# Designing a minibinder against a gamma-butyrobetaine hydroxylase-like domain

The target is a gamma-butyrobetaine hydroxylase-like N-terminal domain-containing protein from Hyphomonadaceae.

Target sequence: MSIHVWPVSLAFSKSKRVLTIKYDDDTEYSIPFSQLRLNSPSAEVQGHGSGPKPPPPVIADTLTIEKADRVGRYAVRLHFSDGHSSGLFTWSYLRELGEKHLN

Starting binder: EFFNFDKSLSKKENIEAMDKVAKEMGFSLAIYFTDENDQIVKVIVYEYDPNAPGGFKPIEVEVQQ

All structures here were computed, and every shift in binding reflects how a prediction model rated that variant's interface, with nothing measured.

## Strand 1 and the helix beside it

The first trial was S28L, at the start of the binder's strand 1, where serine hydrogen-bonded to the target's R70. Predicted affinity fell. Leucine only grazed the target's P7 and V8, and its hydrocarbon side chain could not replace the bond to arginine, which probably explains the loss.

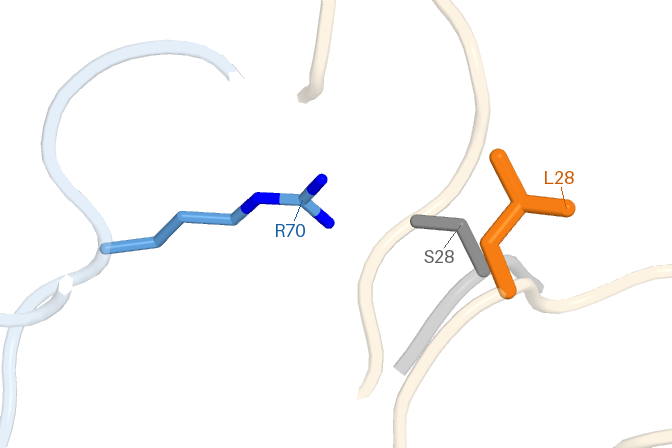
S28L beside the target's R70, with the old side chain gray, the new one orange and target residues blue. In every panel, a dashed line is a polar contact in that particular model; only those that persist from model to model count as bonds in the text.

Trial 2 combined S28E+F33W+E36Q. Besides the S28 bond, this involved F33, which lay against the target's F12, E66 and K67, and the loop residue E36, which touched target K14 and formed a salt bridge with R17. Predicted binding was about the same. The new glutamate paired with R70, and tryptophan also reached target I65 and A68, but glutamine gave up the R17 bridge and binder D38 lost its hydrogen bond to target S15. Gains and losses may have cancelled.

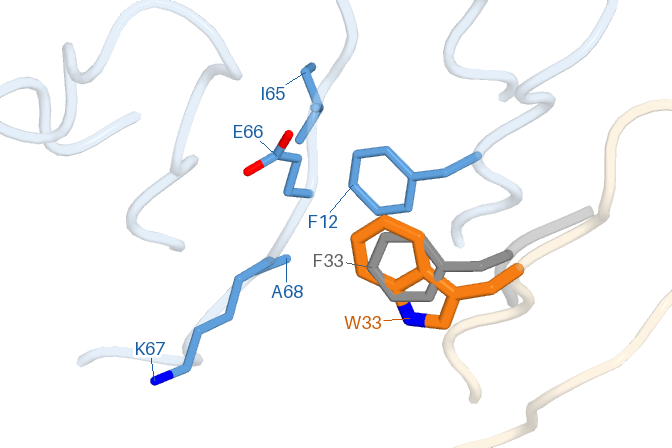
F33W among the target's F12, I65, E66, K67 and A68.

Next came D19E in the binder's helix. The aspartate touched the target's V8, hydrogen-bonded to S9 and formed a salt bridge with K22. This variant ranked lower. Glutamate kept both polar interactions but traded contact with V8 for contact with S9, suggesting that the shorter acid fitted this spot better.

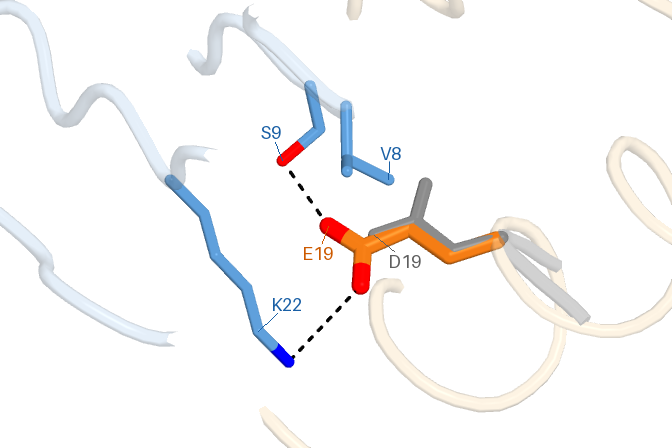
D19E with the target's V8, S9 and K22.

Trial 4 tested S28D, again replacing the serine bonded to target R70. Predicted affinity held roughly steady. Aspartate made a salt bridge with R70, while hydrogen bonds from binder D38 to target S15 and binder Y46 to the R70 backbone disappeared. An acid seemed compatible with the arginine but brought no net benefit alone.

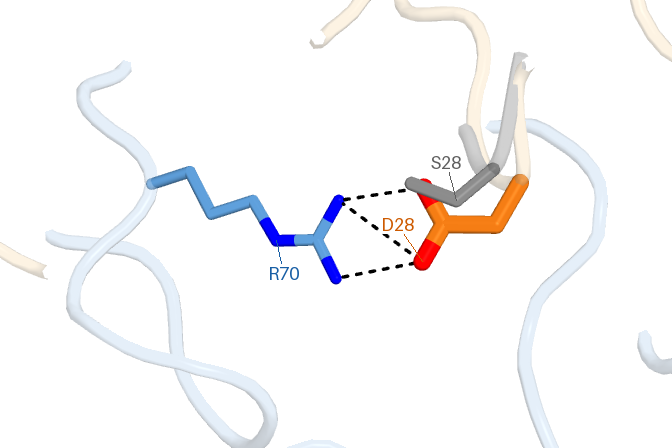
S28D next to the target's R70.

L29M changed a strand 1 leucine that rested against the target's P7 and W91. The ranking hardly moved. Methionine kept both contacts and added R70, so a flexible nonpolar side chain of similar size apparently served this greasy patch equally well.

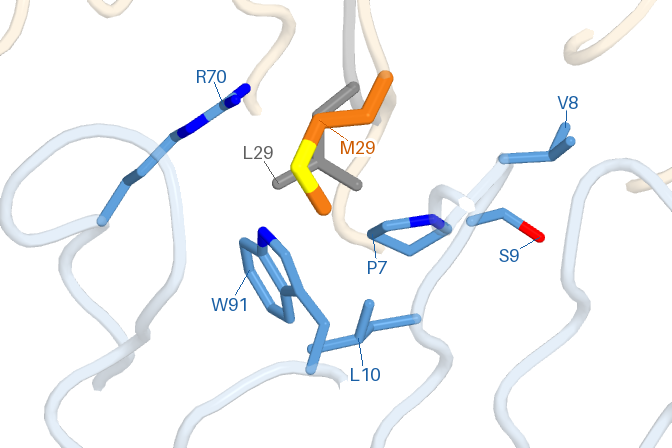
L29M with nearby target residues, including P7, R70 and W91.

Trial 6 was A30Y. The backbone of A30 hydrogen-bonded to that of the target's V8 and L10, pairing the two strands. Predicted binding was weaker. The pairing survived and tyrosine leaned on target S9, but binder D19 lost its hold on V8 and S9, and binder Y32 no longer touched S9. The ring probably crowded out its neighbors.

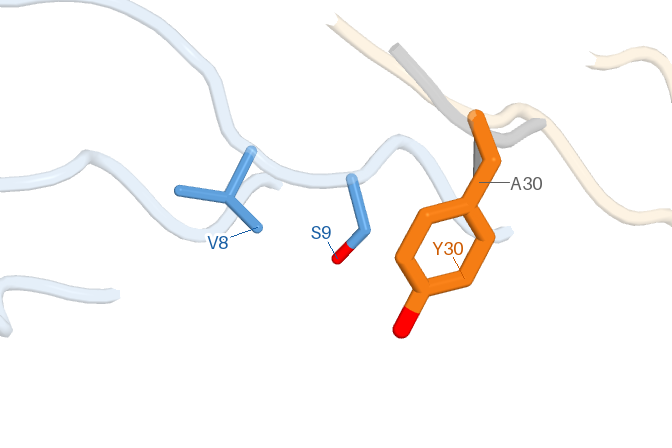
A30Y beside the target's V8 and S9.

## The paired strand and the loop after it

E36F replaced the binder glutamate that touched the target's K14 and bridged to R17. Predicted affinity was essentially unchanged. Phenylalanine stayed against K14 without the charge pair, and binder F33 picked up target A68. The R17 bridge looked dispensable, perhaps because salt bridges near solvent often contribute little.

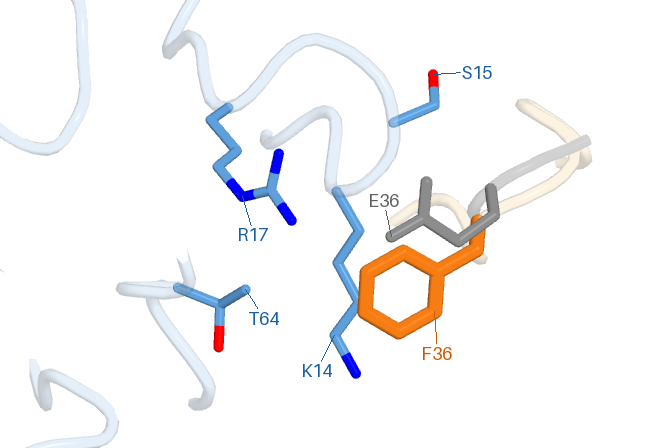
E36F near the target's K14, S15 and R17.

Trial 8 made A30G+I31M+K42E. A30 paired with the target strand, I31 sat against target L10 and F12, and K42, in the binder's strand 2, lightly brushed target E66. Predicted affinity was lower. Glycine kept the backbone bonds, methionine exchanged F12 for A68, and E42 had no lasting contact. A floppier strand, lost packing against F12 or an acid near E66 could each have contributed.

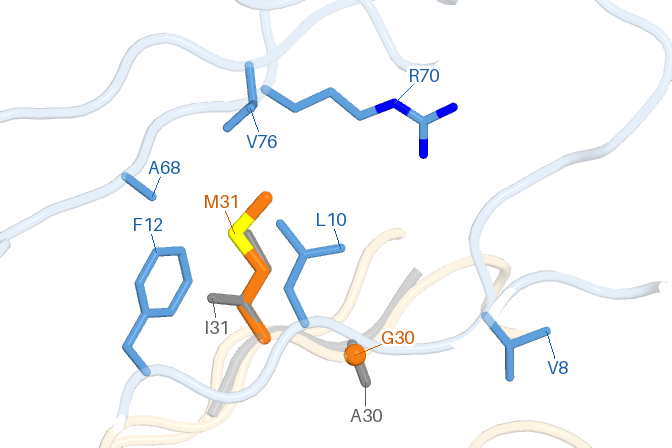
A30G and I31M with target residues including V8, L10, F12 and A68.

S28D+T34I+D35G followed. S28 bonded to the target's R70, T34 made backbone hydrogen bonds with F12 and K14, and the loop residue D35 only skimmed K14 and S15. Predicted affinity rose, and this became the baseline. D28 bridged to R70, while I34 kept the strand pairing and added contact with target S13. Binder G54 also gained a backbone bond to target G72.

Since S28D alone had been neutral, the gain probably involved the other changes. Isoleucine suits strands and glycine eases turns, but their effects could not be separated.

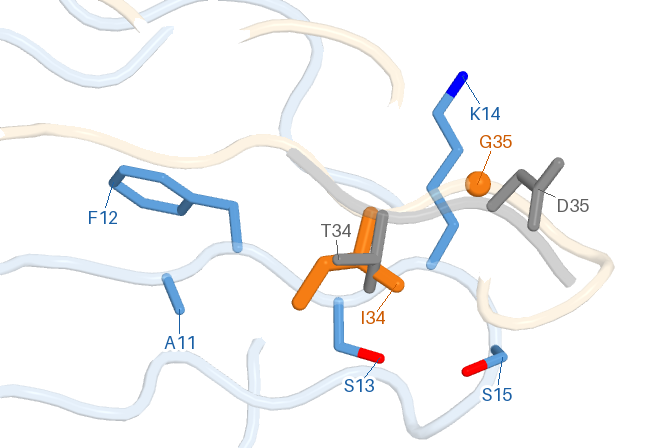
T34I and D35G along the target's A11 to S15.

## Strand 2 and the approach to strand 1

Trial 10 was K42R, at a binder lysine that had no persistent target contact in the new baseline. Predicted binding was stronger, and the change was kept. Arginine just reached the target's E66, and binder Y46 regained its bond to the R70 backbone, though the G54 bond and some L29 contacts were lost. Attraction to E66 may have helped, but so faint a contact is a thin explanation.

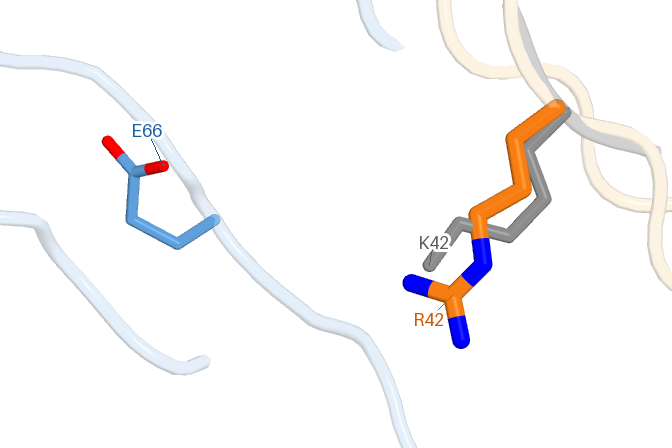
K42R near the target's E66.

G26M altered the binder loop leading into strand 1, where glycine made no regular contact with the target. Predicted affinity fell sharply. Methionine found no partner either, and binder L29 shifted from target R70 toward S9. The contacts do not account for so large a drop. Glycine may have allowed a backbone turn that other residues adopt poorly.

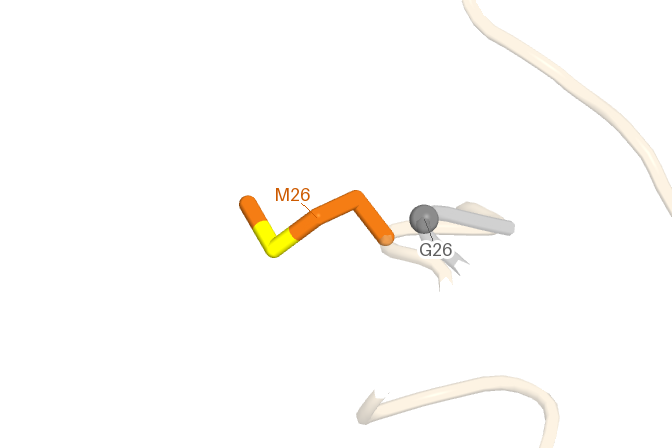
G26M, with no target residue close enough to draw.

Trial 12 brought A30Y to the current baseline, where alanine still paired with the target's V8 and L10. It ranked far lower. As before, tyrosine settled against target S9, and binder D19 lost its V8 contact and S9 hydrogen bond. The same disruption in both backgrounds strengthened the case for crowding.

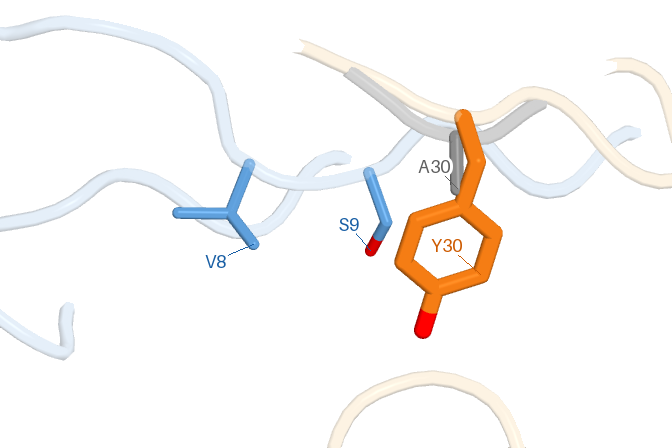
A30Y in the updated baseline, with the target's V8 and S9.

With L29T, threonine replaced a leucine then touching the target's P7, R70 and W91. Predicted binding weakened. Threonine stayed by P7 and hydrogen-bonded to its backbone but reached neither R70 nor W91. Given that methionine had been tolerated, the position seemed to need nonpolar bulk more than a hydrogen bond.

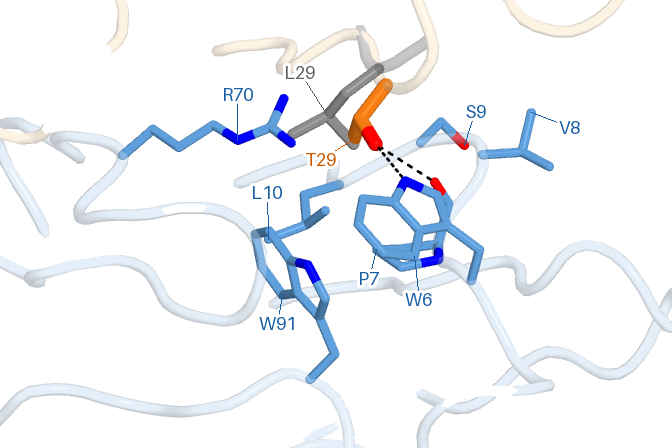
L29T with surrounding target residues, including P7, R70 and W91.

## The helix and nearby positions

Trial 14 put K12R+E16A+M18F into the binder's helix. K12 had marginal contact with the target's E28, E16 had the same with target K22, and M18 had none to speak of. Predicted affinity dropped. R12 formed a salt bridge with target E28, A16 stayed at the fringe of K22, and F18 remained off the interface. Removing an acid near K22 or disturbing the binder's own packing might have outweighed the bridge, but no change was tested alone.

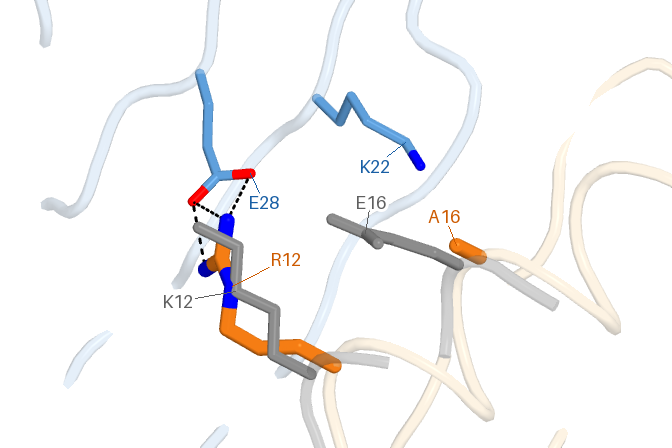
K12R and E16A with the target's K22 and E28.

K11I replaced a helix lysine whose positive charge sat close to the target's K16. The variant ranked higher and became the baseline. Isoleucine made no sustained target contact, so the likely benefit was relief from repulsion between the lysines.

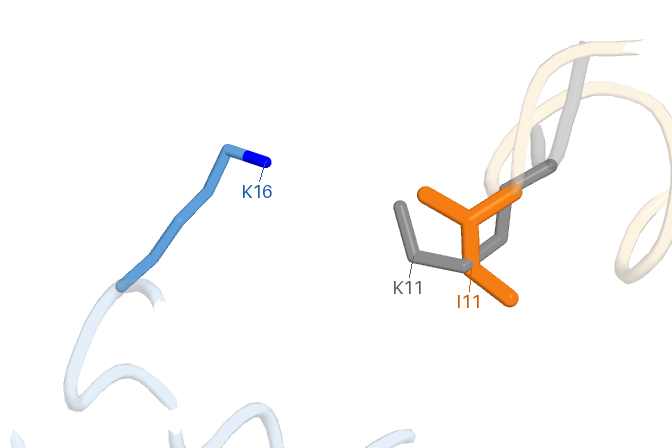
K11I near the target's K16.

Trial 16 combined A17I+F27W+V61I, in the binder's helix and loops, at positions with no stable target contact. Predicted affinity was lower. The new residues also stayed off the target, and binder F33 lost touch with target A68. That says little about the cause, though the larger side chains may have strained the binder's fold.

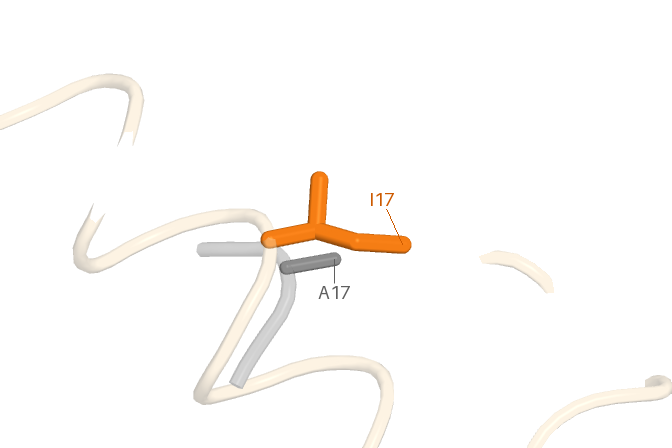
A17I, with no target residue close enough to draw.

## The whole interface

The best design came from trial 15 and carried K11I+S28D+T34I+D35G+K42R. It ranked far higher than the starting binder, and its interface was predicted with confidence.

Final binder: EFFNFDKSLSIKENIEAMDKVAKEMGFDLAIYFIGENDQIVRVIVYEYDPNAPGGFKPIEVEVQQ

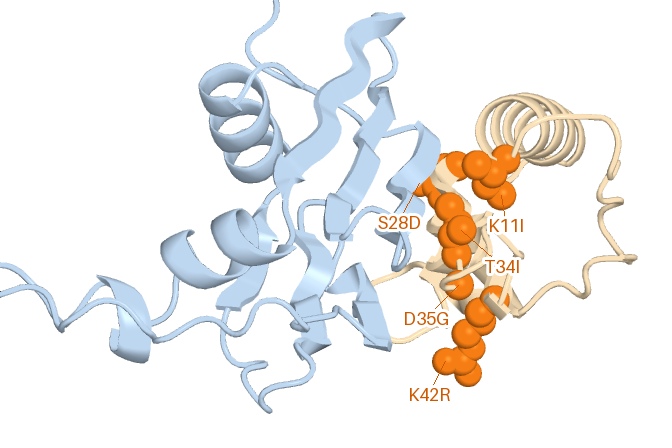
The final complex, with the target pale blue, the binder pale orange and side chains that differ from the start as orange spheres.

The predictions favor a binder whose strand pairs with the target's V8 to K14, through the backbones of binder positions 30, 32 and 34. Position 30 did best with alanine, leaving room for the short acid D19 to meet target V8, S9 and K22. Position 29 needs a sizeable nonpolar side chain, leucine or methionine, against target P7 and W91. Binder I31, Y32, F33 and I34 cover the target's L10 to S13, with F33 also reaching E66 to A68.

Around target R70, the models favor serine or an acid at binder position 28, alongside the aromatic Y46 and F56. At the edges, they prefer arginine at 42 near target E66 and an uncharged residue at 11 near target K16, while 36 is more forgiving. They disfavor leucine at 28, a small polar residue at 29, a bulky ring at 30 and a longer acid at 19. Glycine 26 is best left in place, even though it lies off the interface.